# Mutations in a minibinder against a polyketide cyclase

The target was a polyketide cyclase from the Terrabacteria group, and the sequence used may represent a single domain of the protein. Its binding site combined a helical stretch with neighboring strands and loops, presenting aromatic and aliphatic side chains alongside several arginines and an aspartate.

Target sequence: MTSARRGEVTLHMDAPPQKIWEVLADVERMGEWSPECYRVRWLGGAGSPAKVGARFKGSNRWRWMRWSMTCEVMTADPGRELSWVTIRGGKPIVRWTYRLQPANGGTDVTESFEALRWPLDVRVAEDYLMRGRNEQRARAMRTTLERIRAAVESA

Starting binder, 72 residues: DEDMTKKDFKNFIALLEVFSKKVGKEEEYKPKIDKLKKAASMSPDEFKEALKKIDVQDLMDSLSELTDAIEQ

Modelled complex:
């Protein structure tokens, strides 16, 4: 098993935490930032901004593969934190967190993931279909933050 | 990098086949597995085009069905 079980990237942005959080909480815009996620749709009548308990479907691509995951918002604390879990077979598998910390007249934004479960189908897919995923995931996380930074700093 | 991708695809097919046998669904999955094997036997350019026609979501759902059965 070569998959990382956790990881994080931090990037400083010259923007107030609330402005950055509003971008993040509009999760249907994730396709503008993520090189991996190309579509997000709210489920069950939910909508932006993200609220605890709201679910959305994220659609992702890498190489020739495309897949979708149901996600549920776990924290939605304006200007401070946004998080969700990906759900598989009714169980949370990975927690994704954006944490915002005021710093140096702007904001330090940390994007992190943590594996909560590592079921066999995920392990097989990552080992055999998604080789190189650890490095690609790290690059995608940084790219996502860089694109968000560009958007919030060019206001 | 395409050679690595084809190798990984072949290994995935082999595991999918092993899983189907383990849960008693070999005949159910044989047509899907045979189709994947045919794609994997193609030239690099033909393989890339065949990959575009593969329903990856369906493939992942099949993997999940089999692995859920194994883990239950």
């Amino acid at each position: 098993m070569t998959s990382a079980r956790r990881g994080e990237v931090t990037l400083h942005m010259d923007a107030p935490p609330q402005k950055i959080w509003e971008v993040l909480a509009d999760v249907e815009r994730m396709g503008e930032w993520s090189p991996e996620c190309y579509r997000v749709r709210w489920l069950g009548g939910a909508g932006s901004p993200a609220k605890v308990g709201a679910r959305f479907k994220g659609s992702n691509r890498w190489r020739w593969m495309r897949w979708s995951m149901t996600c549920e918002v776990m924290t939605a604390d304006p200007g401070r934190e946004l998080s969700w879990v990906t759900i598989r077979g009714g169980k949370p598998i990975v927690r994704w967190t954006y944490r915002l910390q005021p710093a140096n007249g702007g904001t330090d934004v940390t994007e992190s993931f943590e594996a909560l479960r590592w079921p066999l189908d995920v392990r097989v897919a990552e080992d055999y279909l998604m080789r190189g995923r650890n490095e690609q995931r790290a690059r995608a996380m940084r790219t996502t933050l860089e694109r968000i930074r560009a958007a919030v700093e060019s206001a | 990098d395409e050679d690595m991708t084809k190798k990984d695809f072949k290994n995935f097919i082999a595991l999918l086949e092993v899983f189907s046998k383990k849960v008693g669904k070999e005949e159910e999955y044989k047509p899907k597995i045979d189709k994947l094997k045919k794609a994997a036997s193609m030239s690099p350019d033909e393989f890339k085009e065949a990959l575009k026609k593969i329903d990856v979501q369906d493939l992942m759902d099949s993997l999940s069905e089999l692995t859920d059965a194994i883990e239950q």

Everything said here about structures and binding comes from computational predictions, with nothing measured in the laboratory.

In the starting model, binder helix 1 lay against target V124, Y128 and L129 and reached target W64 and R131. Binder helix 3 also touched target W64, while helix 4 ran from target W64 and S68 across to target L120 and D121. Each mutant was made from the baseline, meaning the best design up to that point, and compared with it. Below, residues belong to the binder unless marked as the target's.

1. Q57->D and S64->A together left predicted affinity about the same. Both positions lay in helix 4. D57 kept the glutamine's hydrogen bond to the backbone of target S68, added one to that serine's side chain, and rested against target W67. A64 still touched target D121 but, lacking a hydroxyl, gave up the hydrogen bonds to target R88 and D121. A gain may have offset a loss, or neither change may have mattered much. The starting design remained the baseline.

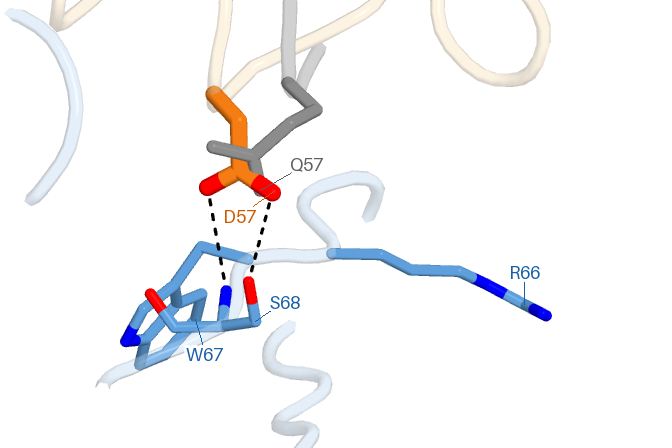
Q57->D is shown near target R66, W67 and S68, with the old side chain in gray, the new one in orange and the target residues in blue. The close-ups each come from a single predicted structure, whose polar contacts are dashed; the text goes by what most predictions agree on, which may be fewer bonds.

2. With F12->L and L63->P, predicted affinity decreased. F12 in helix 1 had rested on target V124 and L129, and L63 in helix 4 on target D121 and V124. The mutant could not be placed reliably on the target, so its contacts were unknown. Leucine offers less surface than phenylalanine, and proline lacks the backbone NH that helical hydrogen bonding needs, so either mutation could have been responsible. Neither was kept.

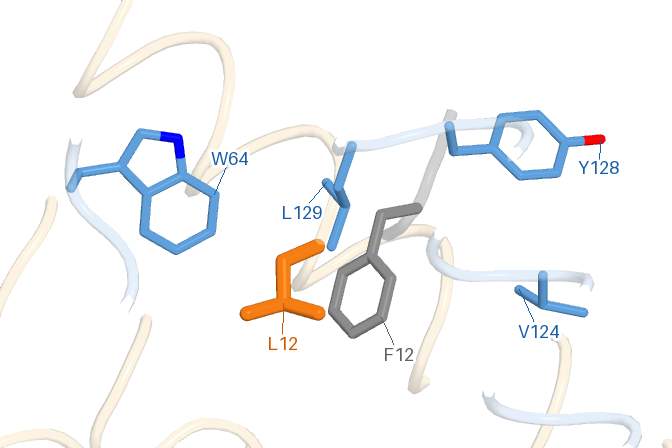
F12->L is shown with target W64, V124, Y128 and L129.

3. Pairing M4->E with Q57->D increased predicted affinity. D57 again lay against target W67 while preserving the hydrogen bond to the backbone of target S68. Position 4, in helix 1, made no consistent target contact as either methionine or glutamate. The added negative charge may have suited this arginine-rich site, and the new packing may have helped, but the mutations' contributions could not be separated. Both entered the baseline.

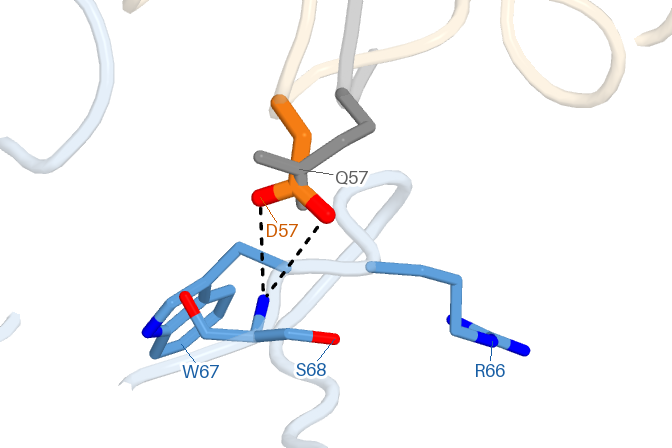
Q57->D appears beside target R66, W67 and S68.

4. The mutant carrying L51->I and V56->M showed a decrease in predicted affinity. In helix 3, I51 touched target W64 as leucine had. In helix 4, M56 retained contact with target W64 and M65 but exchanged target W67 for target R66. Elsewhere, T5 gained contact with target W64 and I54 lost it. The altered shapes may have fitted less well around this tryptophan, although the contacts gave no clear cause. The baseline was unchanged.

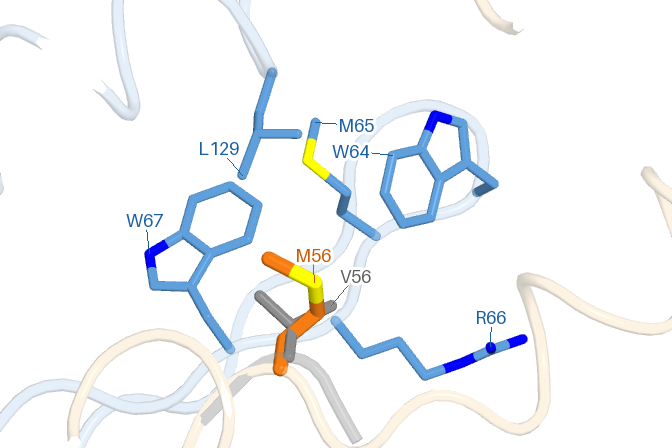
V56->M is drawn with target W64, M65, R66, W67 and L129.

5. After S64->N and E71->V, predicted affinity was essentially unchanged. N64 kept a hydrogen bond to target D121 but lost the serine's packing there and its bond to target R88. Near the end of helix 4, E71 had only grazed target L120, and valine found no lasting partner. L15 picked up contact with target V124. As in mutant 1, the bond from position 64 to target R88 appeared dispensable. Neither mutation was carried forward.

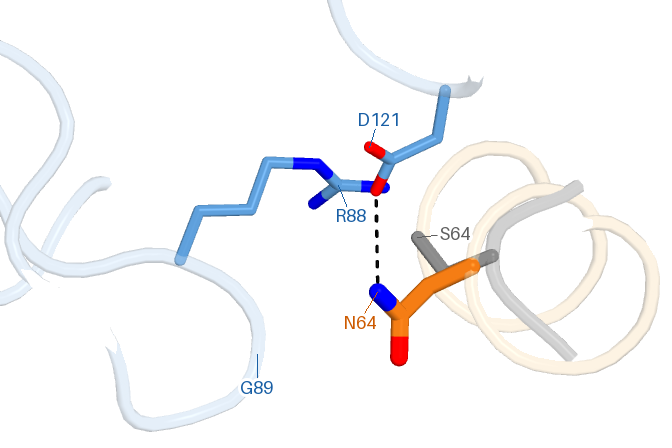
S64->N is shown near target R88, G89 and D121.

6. Combining F12->A with T67->S decreased predicted affinity sharply. In the baseline, F12 lay against target V124, Y128 and L129, and T67 in helix 4 met target L120 and D121. No dependable bound arrangement emerged for the mutant. Removing an aromatic ring from a hydrophobic patch was a plausible cause, though the loss of threonine's methyl group could also have contributed. Both mutations were dropped.

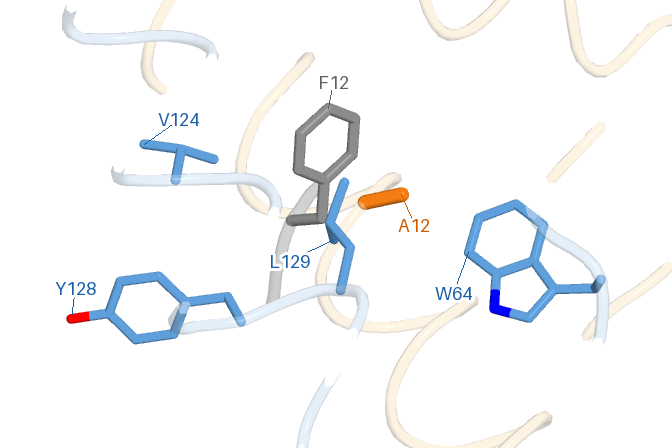
F12->A appears with target W64, V124, Y128 and L129.

7. F12->W on its own increased predicted affinity. Where phenylalanine had touched target V124, Y128 and L129, tryptophan kept target L129 and reached target W64 and M65. Along helix 1, T5 now met target W64, K7 met target R131, and D8 formed a salt bridge with target R63. In exchange, L15 left target Y128, and M60 lost its contacts with target R88 and A125. The larger indole ring probably helped by spanning the target's helix and the neighboring loop and strand. W12 joined E4 and D57 in the baseline.

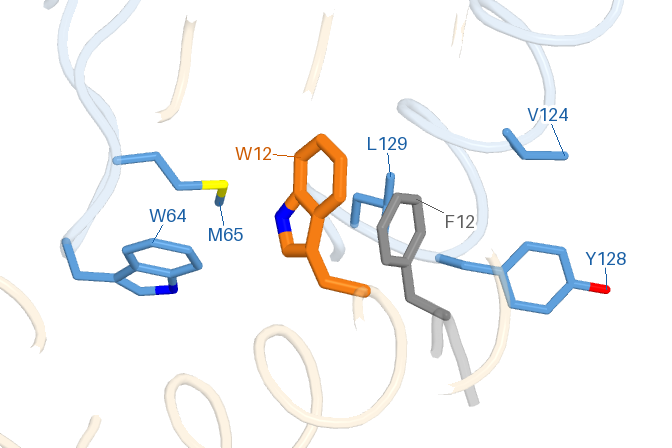
F12->W is shown among target W64, M65, V124, Y128 and L129.

8. K7->R and F19->A, both in helix 1, produced a large decrease in predicted affinity. R7 only brushed target R131, where lysine had packed, and A19 no longer reached target V124. The salt bridges from E4 and D8 to target R131 disappeared, as did the hydrogen bond from N11 to the backbone of target Y128. New contacts from K52 to target R66 and from M60 to target R88 and A125 did not compensate. Lost hydrophobic packing, a bulkier positive group beside target R131, or both could have explained the result. The baseline stood.

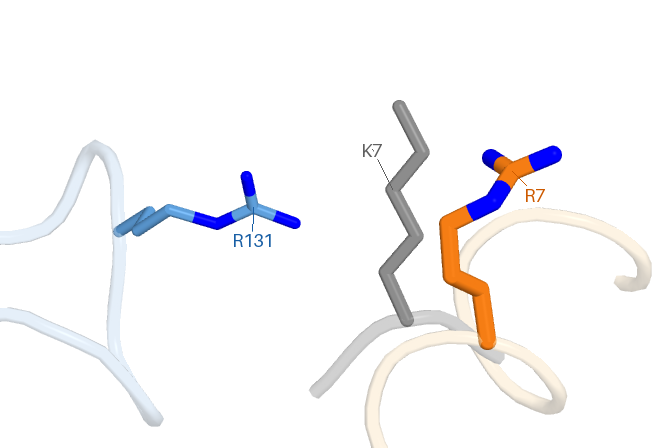
K7->R is drawn beside target R131.

9. E4->D with F9->L made little difference to predicted affinity. In the current baseline, E4 formed both a backbone hydrogen bond and a salt bridge with target R131, and the shorter aspartate kept only the former. L9 in helix 1 touched target W64, as phenylalanine had. D8 gained packing and a hydrogen bond with that tryptophan, while W12 lost target M65 and M60 lost target W67. These exchanges seemed roughly to balance, and the mutant was not adopted.

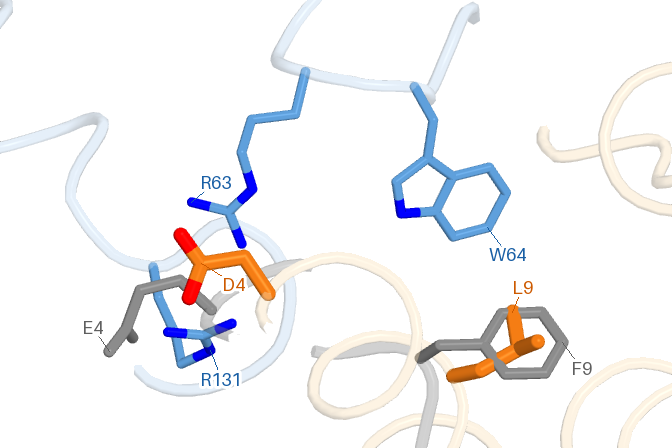
E4->D and F9->L are shown with target R63, W64 and R131.

10. When N11->E was introduced, predicted affinity decreased. This helix 1 asparagine had rested against target Y128 and hydrogen-bonded to its backbone. Glutamate instead formed a salt bridge with target R131, while E4 and K7 lost their respective salt bridge and packing with that arginine. L15 also lost target V124, although M60 and S64 gained contacts. An amide can donate a hydrogen bond to a backbone carbonyl and a carboxylate cannot, so the mutation probably sacrificed a useful bond to compete for an arginine that already had partners. N11 stayed.

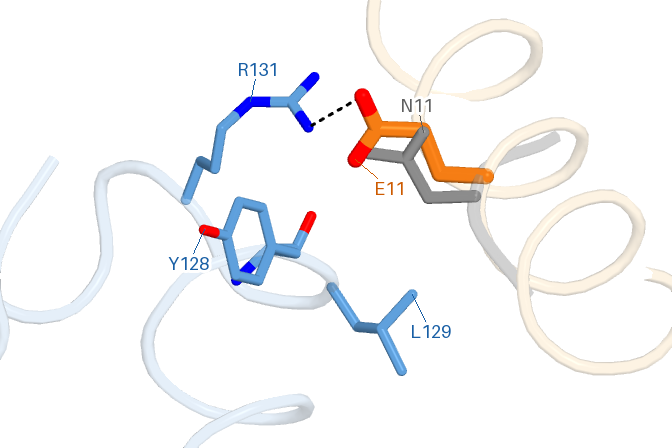
N11->E appears near target Y128, L129 and R131.

11. The helix 4 mutations V56->I and L63->M greatly decreased predicted affinity. V56 had sat against target W64 and M65, and L63 against target D121 and V124. The mutant's placement was too uncertain for its contacts to be read. Both substitutions preserved hydrophobic character, which suggested that shape mattered at one or both positions. Neither was retained.

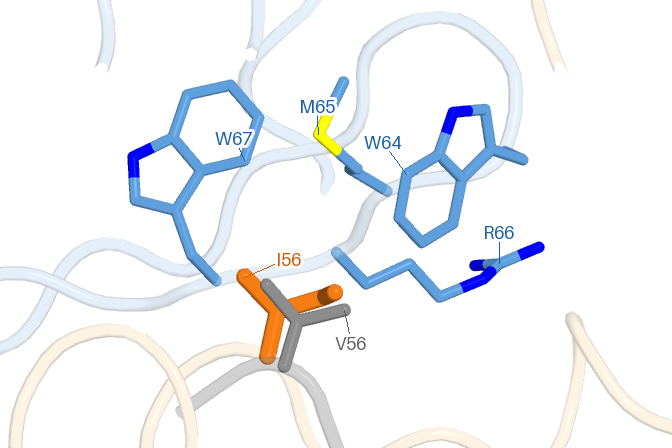
V56->I is shown with target W64, M65, R66 and W67.

12. For W12->F combined with M60->F, predicted affinity decreased. F12 returned to target V124, Y128 and L129, giving up target W64 and M65, and the contacts that T5, K7 and D8 had gained in mutant 7 vanished. In helix 4, F60 touched target W67 and M130, just as methionine had. L15 regained target Y128, and L63 reached target A125. Since mutant 7 had isolated the benefit of tryptophan, its removal was the likelier cause, leaving the effect of F60 unresolved. The baseline did not change.

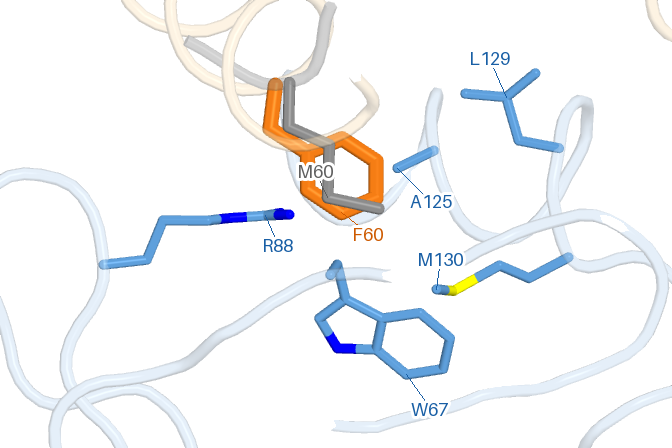
M60->F is drawn with target W67, R88, A125, L129 and M130.

13. With L15->I alone, predicted affinity held about level. Isoleucine met target V124 and L129 from helix 1, as leucine did in the baseline. M60 lost target W67 but gained packing against target A125 and a backbone hydrogen bond with target R88. This patch appeared to accept either isomer, and the baseline kept L15.

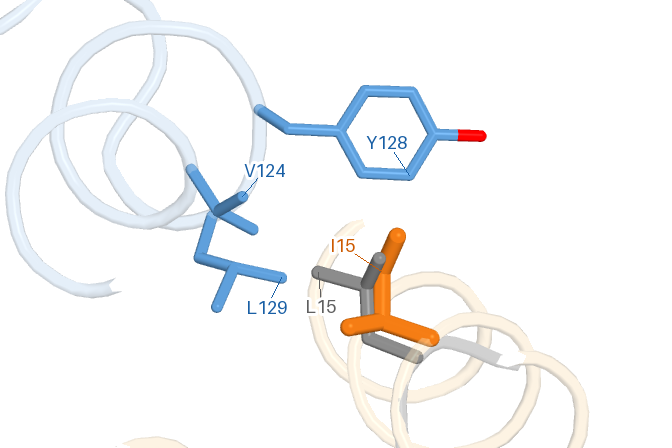
L15->I is shown beside target V124, Y128 and L129.

14. The single mutation L51->F caused a steep decrease in predicted affinity. Leucine had contacted target W64 from helix 3, and with phenylalanine the model settled on no trustworthy binding geometry. The rigid, larger ring may have crowded that tryptophan or disturbed the binder's own helix packing, but there were no contacts to test either idea. L51 was retained.

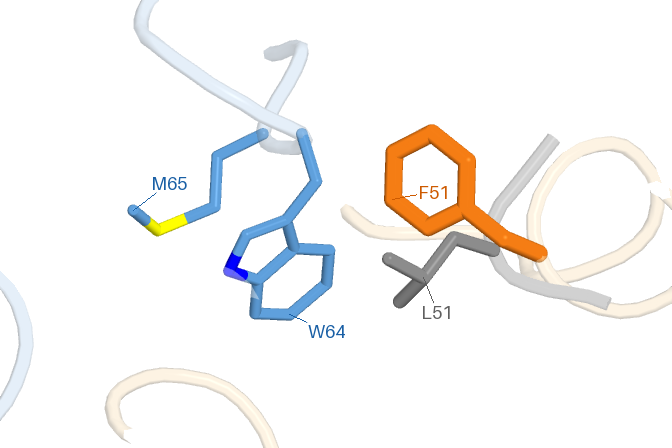
L51->F appears with target W64 and M65.

15. Making L15->I and M60->F together increased predicted affinity. The partners stayed the same: target V124 and L129 for position 15, and target W67 and M130 for position 60. Because I15 alone had been neutral, the gain pointed to F60, at least in the presence of I15 and W12. A rigid aromatic ring may have filled the space beside target W67 and M130 better than flexible methionine, though the contacts alone did not explain the difference. Both mutations entered the baseline.

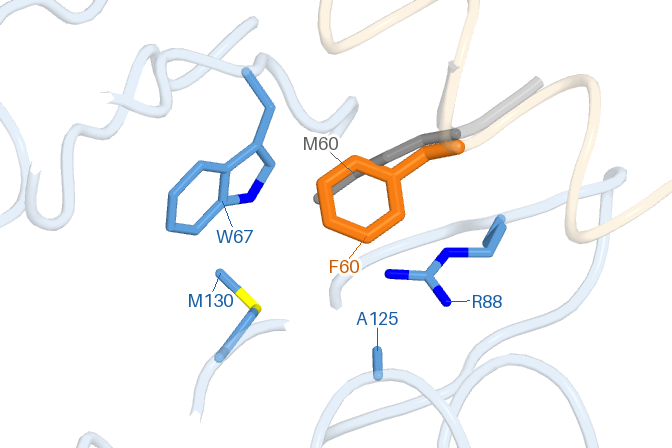
M60->F is shown near target W67, R88, A125 and M130.

16. Introduced by itself, L63->M decreased predicted affinity. Leucine had packed against target D121, whereas methionine made only glancing contact with target D121, V124 and L129. The compact, branched side chain probably fitted this spot better. This suggested that M63 had contributed to the decrease in mutant 11, although the baselines differed. The mutation was discarded.

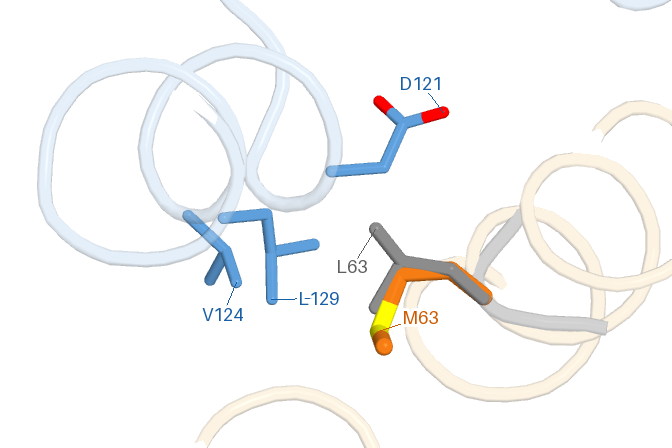
L63->M is drawn with target D121, V124 and L129.

The best design overall was mutant 15, which carried M4->E, F12->W, L15->I, Q57->D and M60->F. Its predicted affinity was far higher than that of the starting design, and its interface was modelled with confidence.

Final binder sequence: DEDETKKDFKNWIAILEVFSKKVGKEEEYKPKIDKLKKAASMSPDEFKEALKKIDVDDLFDSLSELTDAIEQ

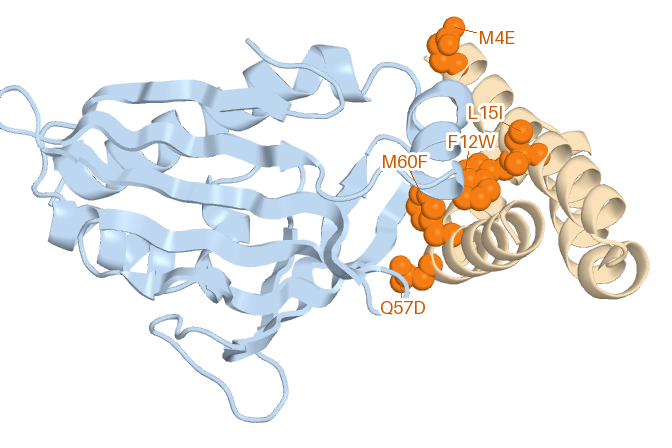
The whole final complex is shown with the target in pale blue, the binder in pale orange and the side chains that differ from the start as orange spheres.

Against this target, the predictions favored a hydrophobic center carried by helices 1 and 4. Tryptophan was preferred at position 12, where it spanned target W64, M65 and L129, and phenylalanine at position 60, against target W67 and M130, when W12 and I15 were also present. Either leucine or isoleucine served at position 15, with F19 nearby on target V124. Leucine was favored at positions 51 and 63. Valine remained the choice at position 56, though its alternatives were tested only in pairs.

Around that center, the predictions favored a neutral amide at position 11 for the backbone of target Y128. The best model also placed acidic residues at positions 4 and 8 facing target R131, with D8 reaching target R63 as well, and aspartate at position 57 beside target W67 and S68. Positions 4, 9, 64 and 71 appeared more tolerant within the pairs tested.

The predictions argued against glutamate at position 11, phenylalanine at 51 and methionine at 63, each tested alone. With less certainty, because the mutations came in pairs, they also disfavored smaller side chains at 12, 19 and 67, arginine at 7, larger side chains at 56, and proline within helix 4.